# A nanobody against a DUF86 protein, edit by edit

An aspartate stands out from a helix of the target, a DUF86 domain-containing protein from Fusobacteriaceae, and meets two threonines of the starting nanobody. All structures and binding outcomes here are computed, and none is an experimental result.

Target sequence: MSPNIANDLLYILSILESIGKLSEYTKGYSDAEEFFEVVNQMPFNASLSLLVNIGEASGKMSKELREKHVNIPWKTMKNFRNRVAYDYVNLNIFIISDVIKDKLPSILENLEDIVSVELNNKKFILEEYQDAYRQQVL

Starting nanobody: QVQLQESGGGLVQAGGSLRLSCKASGIISSINSMTWYRQAPGKERELVALITRTGITDTVDSVKGRFTISRDNVQNTVYLEMNNLKPEDTAVYYCNALEVRRGRRYWGQGTQVTVSS

This is the structural model for those sequences.
Amino acid sequence: MSPNIANDLLYILSILESIGKLSEYTKGYSDAEEFFEVVNQMPFNASLSLLVNIGEASGKMSKELREKHVNIPWKTMKNFRNRVAYDYVNLNIFIISDVIKDKLPSILENLEDIVSVELNNKKFILEEYQDAYRQQVL
Amino acid sequence: QVQLQESGGGLVQAGGSLRLSCKASGIISSINSMTWYRQAPGKERELVALITRTGITDTVDSVKGRFTISRDNVQNTVYLEMNNLKPEDTAVYYCNALEVRRGRRYWGQGTQVTVSS
């Protein structure tokens, strides 16, 4: 197994976890302004941190994996970090809401497809995946 | 929490066709892919075909052009259309579901396919 492929699994799991948390935090809020104000902006600020993590993990993905799975918007995801960091003072809560509600669900499904394909092709090893999953989720 | 029920196996002459079904029930919303495996006597279980939630399919080289995997999302059923069957396709066929987030696989009981020459 290539070291880059083993790292890719961990980066994908980190992204999946971040998307899952974002979905949980925004569940039940249809209005971006309502979500922004809840609990002194704590869930909103946590959401920004999760978007940064998605961007960072996406940027660390191997070229091999990215070129094989071109249906994933790797460049757009990588830029989540820059969007949050650069635009913090002029943050547009509606753009953040659109990313979370409109873009991330499709990205999540496509990333899970990558894991399924690469597990069945034995590029990802199920035992290593299960060990990584327990460490990050439990 | 996920149960899989295979059906459609049986005895068929070489060159014949069968359609296997795998009906999924329970808490299936988190299932990312459904896969058919087969195991011949004395051999290891081997992958035959897969279909993902987004509709990506693949089949192993030895059955390409003869087997087709498909899905009915209303019935929560995955099918394996097996055409031009050969004696070497004789095996117990198992349906498998993969839940990526939990790293968990679910297996059906298996259905026997026997191809006579």

Numbering runs sequentially along each chain, without an antibody scheme. The aspartate is target D113, hydrogen-bonded to binder T52 and T54 in CDR2. Binder framework residues Y37 and L47 meet target N120, while CDR3 reaches target Y129, Q130 and Y133. Each mutant is made from the best design so far and compared with it.

## D58S

Is D58S likely to hurt the interaction? Yes, the prediction is that it does. Binder D58 in CDR2 only grazes target N121, yet with serine the nanobody cannot be placed reliably. So faint a contact does not explain the loss. D58 stays.

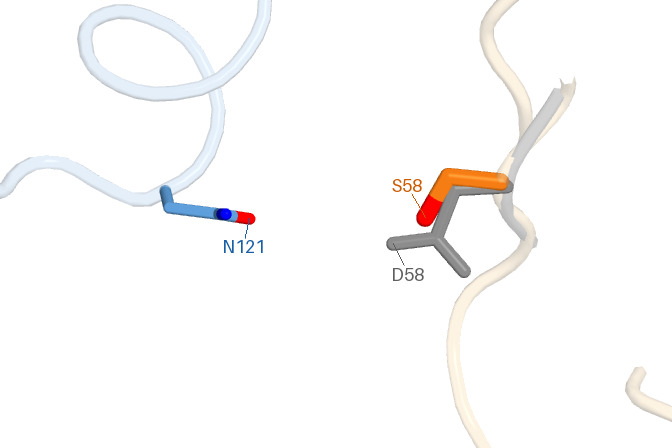
D58S overlaid on the earlier pose near target N121, with the old side chain gray, the new one orange and target residues blue. Here and below, any dashes link polar atoms that lie close in one sampled model; the text follows the consensus of the predictions, so the two can differ.

## R102Y

How does R102Y fare against the best design so far? About equally, in the model. This CDR3 arginine brushes target Y133, and tyrosine brushes both Y133 and Q130. Neither engages firmly, which may be why the swap matters little. R102 stays.

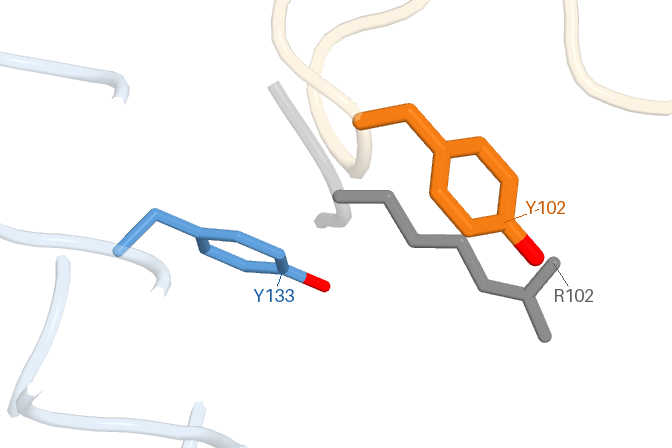
R102Y with target Y133.

## L98G

Does L98G sacrifice predicted binding strength? Yes, it does. Binder L98 in CDR3 rests against target S116, whereas the glycine mutant has no dependable bound position. Removing the side chain probably leaves a gap and loosens the loop. The edit is dropped.

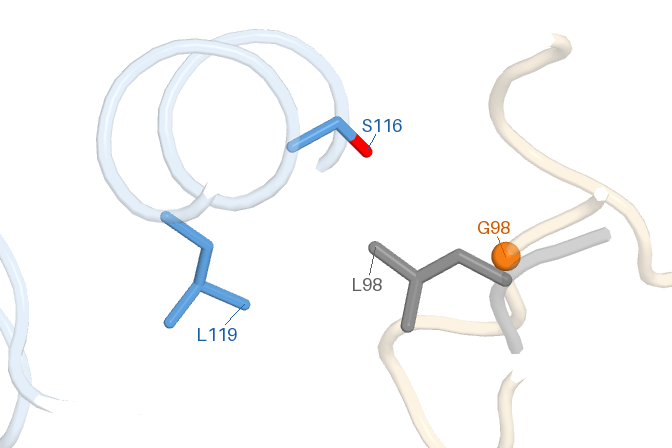
L98G with target S116 and L119.

## T54V

Is it true that T54V would leave binding unaffected? No, binding is predicted to drop. Binder T54 lies against target D113 and hydrogen-bonds to it; with valine, the modelled complex becomes uncertain. Valine has nearly threonine's shape but no hydroxyl, suggesting that the hydroxyl matters. T54 stays.

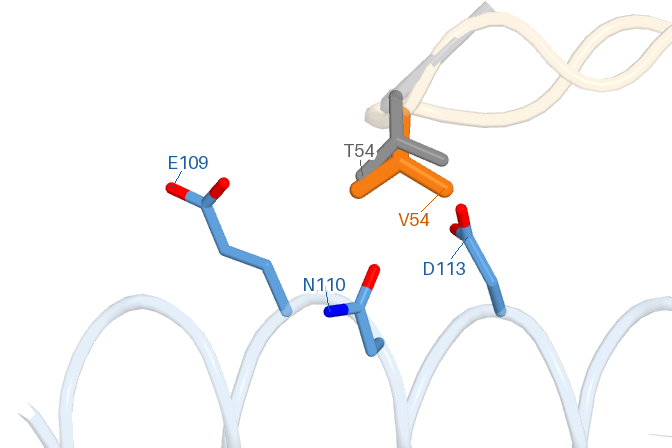
T54V overlaid on the earlier pose, with target E109, N110 and D113.

## T52I

Should we expect T52I to hurt the interaction? Yes, it likely does. Binder T52 also touches and hydrogen-bonds to target D113, and the isoleucine mutant finds no reliable placement. A larger side chain that still branches beside the backbone may fit poorly here. It is not kept.

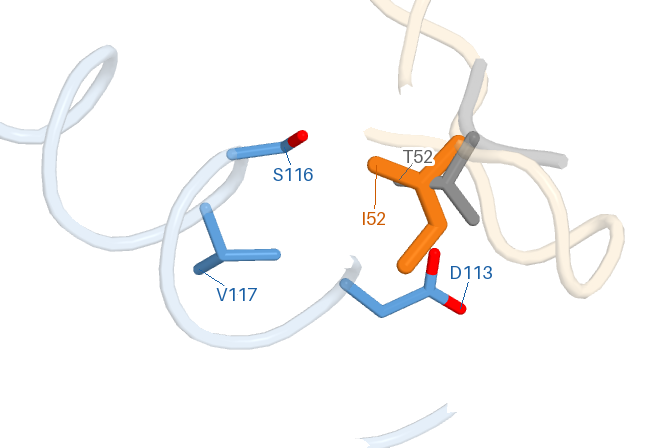
T52I overlaid on the earlier pose, with target D113, S116 and V117.

## R101L

How does the R101L mutant compare? It is predicted to fare about equally. Binder R101 in CDR3 makes a salt bridge with target E112 and a backbone hydrogen bond to Y133, while leucine merely skims E112 and Y129. The bridge seems dispensable, perhaps because water competes for both charges. R101 remains.

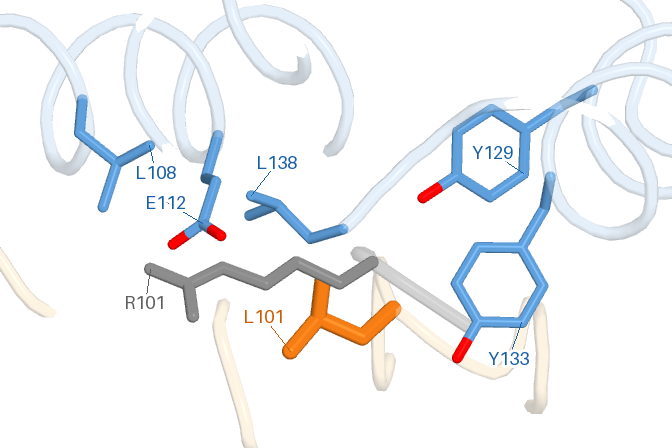
R101L with target L108, E112, Y129, Y133 and L138.

## T54D

Does T54D give up binding strength? Yes, by the prediction it does. Threonine's hydrogen bond to target D113 gives way to an uncertain binding arrangement. Aspartate, like valine, lacks the hydroxyl donor, and its negative charge probably repels D113 as well. T54 stays.

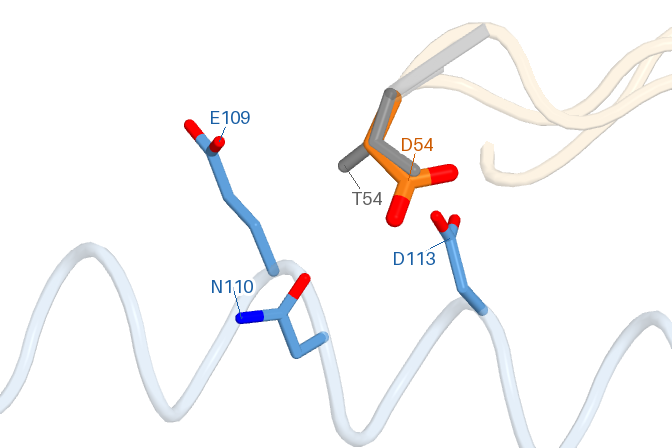
T54D overlaid on the earlier pose, with target E109, N110 and D113.

## T35R

Would T35R leave binding unchanged? No, the computed binding falls. Binder T35 in CDR1 lightly touches target N120, and with arginine no trustworthy complex emerges. There may be too little room for a long, charged side chain. The edit is discarded.

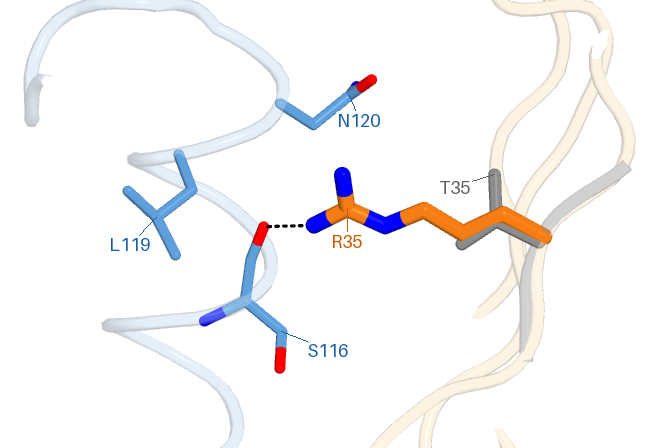
T35R with target S116, L119 and N120.

## R105E

Is R105E likely to harm the interaction? No, it is predicted to help. Binder R105 in CDR3 has glancing contacts with target L119, N120 and L126. Glutamate settles against L126, and binder T35 now presses on target N120. No new salt bridge appears, so the shorter side chain may simply fit better. R105E is carried forward.

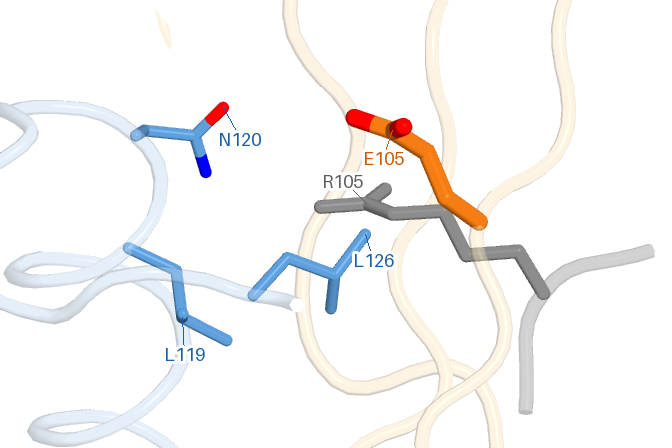
R105E with target L119, N120 and L126.

## S33G

How does S33G fare against the best design so far? Worse, in the model. Binder S33 in CDR1 hydrogen-bonds to target N120, but glycine only grazes S116. Binder G103 gains a backbone hydrogen bond to target Y129, but binder T35, T54 and V100 lose contacts with target N120, D113 and S116, respectively. The serine hydroxyl seems to steady the wider interface, and it stays.

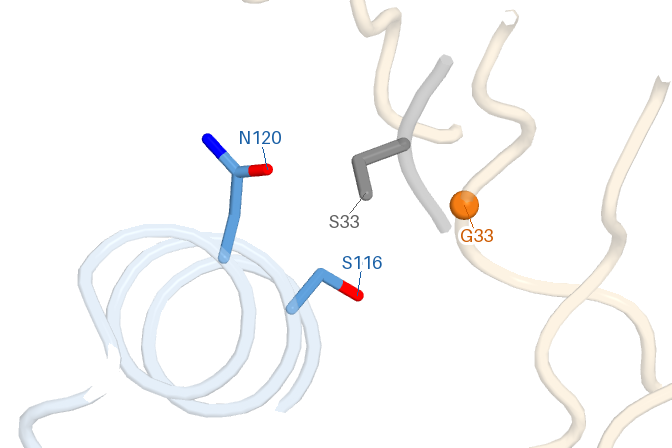
S33G with target S116 and N120.

## G103P

Does G103P sacrifice binding strength? No, predicted strength improves greatly. Binder G103 in CDR3 offers just a backbone hydrogen bond to target Q130. Proline keeps it and nestles against target Y129, Q130 and Y133. Its ring suits aromatic neighbors and may also stiffen the loop in a useful shape. G103P joins R105E.

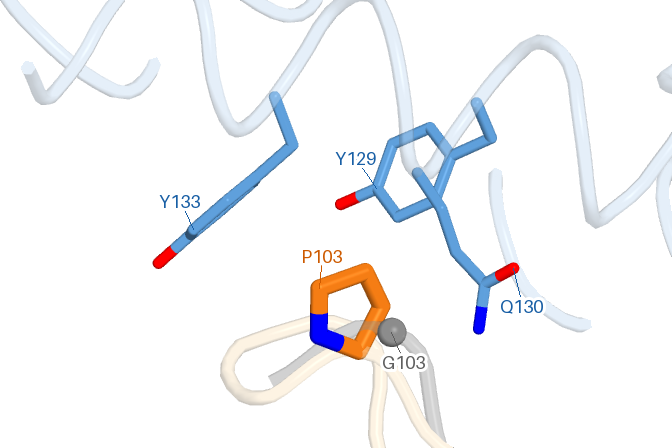
G103P with target Y129, Q130 and Y133.

## S33H

Is it true that S33H would make no difference? No, predicted binding drops sharply. Where serine hydrogen-bonds to target N120, histidine leaves the nanobody without a convincing placement. Histidine can form hydrogen bonds too, but its ring is probably too bulky here. S33 stays.

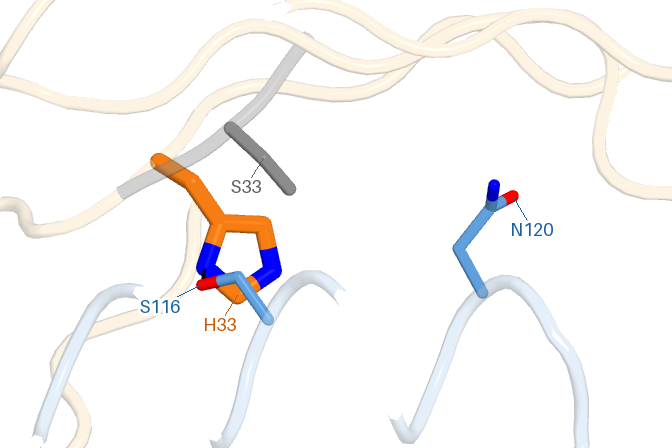
S33H with target S116 and N120.

## L50T

Is L50T expected to hurt the interaction? Yes, it likely does. Binder L50 in CDR2 brushes target V117 and N120, and threonine retains only the light touch on N120. Leucine may supply useful nonpolar cover, though such slight contacts make this tentative. L50 is retained.

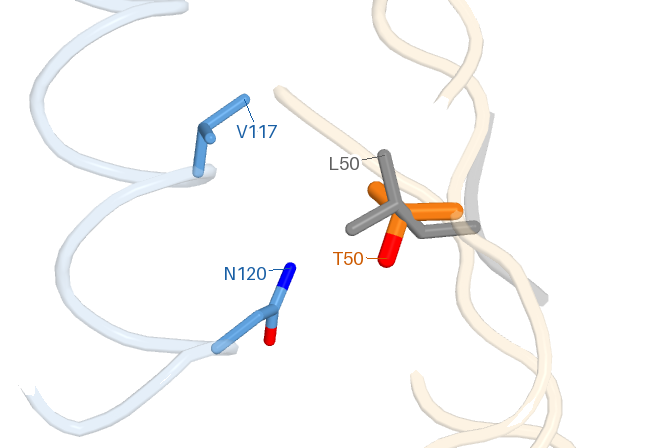
L50T with target V117 and N120.

## T52L

How does the T52L mutant measure up? About equally, by the prediction. Leucine gives up threonine's hydrogen bond to target D113 but leans on both D113 and V117. Binder T54 loses its contact with target E109 and its backbone hydrogen bond to D113. The new nonpolar contact may offset these losses, and leucine, branching farther out, may fit where isoleucine does not. T52 stays.

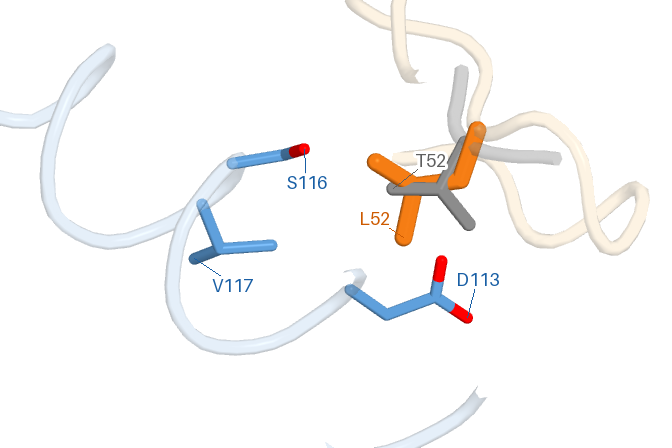
T52L with target D113, S116 and V117.

## N32G

Does N32G cost binding strength? Yes, the predicted loss is large. Binder N32 in CDR1 now only skims target E112, D113 and S116, and glycine makes no lasting contact. Binder R53 also loses a salt bridge to target E112, while binder T35 and T54 lose contact with target N120 and E109, respectively. The asparagine may hold the neighboring loops in place. It is kept.

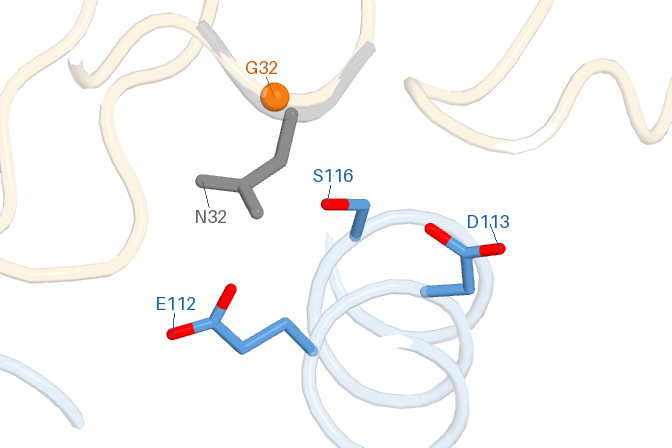
N32G with target E112, D113 and S116.

## L98I

Would L98I leave binding unaffected? No, binding is predicted to rise. Both leucine and isoleucine sit against target S116 and L119, so the visible gains lie elsewhere. Binder N32 now lies against target D113 and hydrogen-bonds to it, and binder R53 hydrogen-bonds to the backbone of target E109. Isoleucine preserves the bulk that glycine removes and may seat the nanobody slightly differently. L98I is carried forward.

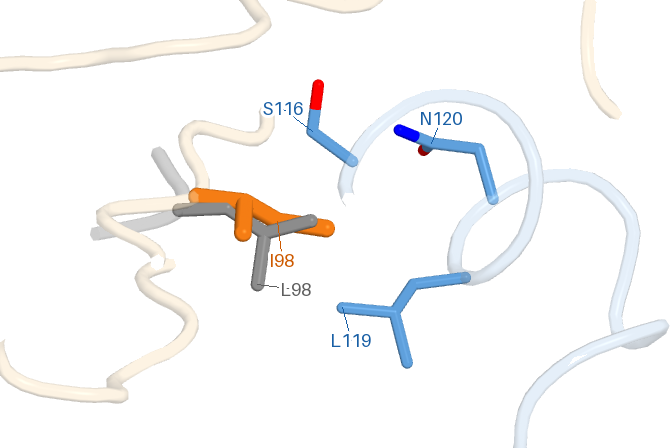
L98I with target S116, L119 and N120.

## What this target wants

The best design overall carries L98I + G103P + R105E. It is predicted to bind far better than the start, with a confidently modelled interface.

Final nanobody: QVQLQESGGGLVQAGGSLRLSCKASGIISSINSMTWYRQAPGKERELVALITRTGITDTVDSVKGRFTISRDNVQNTVYLEMNNLKPEDTAVYYCNAIEVRRPREYWGQGTQVTVSS

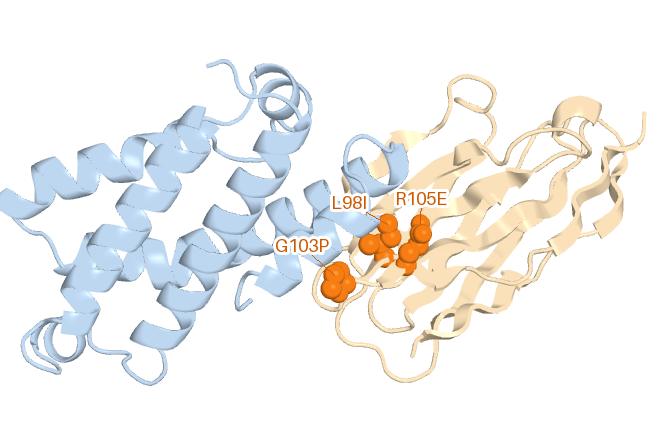
The final complex, with the target pale blue, the binder pale orange and side chains that differ from the start as orange spheres.

Around the target's acidic E109, E112 and D113, the predictions favor hydrogen-bond donors and positive charge, supplied by binder N32, T52, R53 and T54. Keep the hydroxyl at 54, avoiding valine or aspartate, and avoid glycine at 32. Position 52 tolerates leucine but apparently not isoleucine.

Around target N120, they favor small hydroxyl residues at binder 33 and 35, flanked by Y37, L47 and L50. Avoid bulky replacements at 33 and 35, glycine at 33 and threonine at 50. Keep binder D58 too, although its role is unexplained.

In CDR3, they favor close packing: isoleucine at 98, never shrunk to glycine, against target S116 and L119; the existing V100 against target V115 and Y129; and glutamate at 105 against target L126. The arginines at binder 101 and 102 appear replaceable. The largest predicted gain comes from proline at 103, set among target Y129, Q130 and Y133.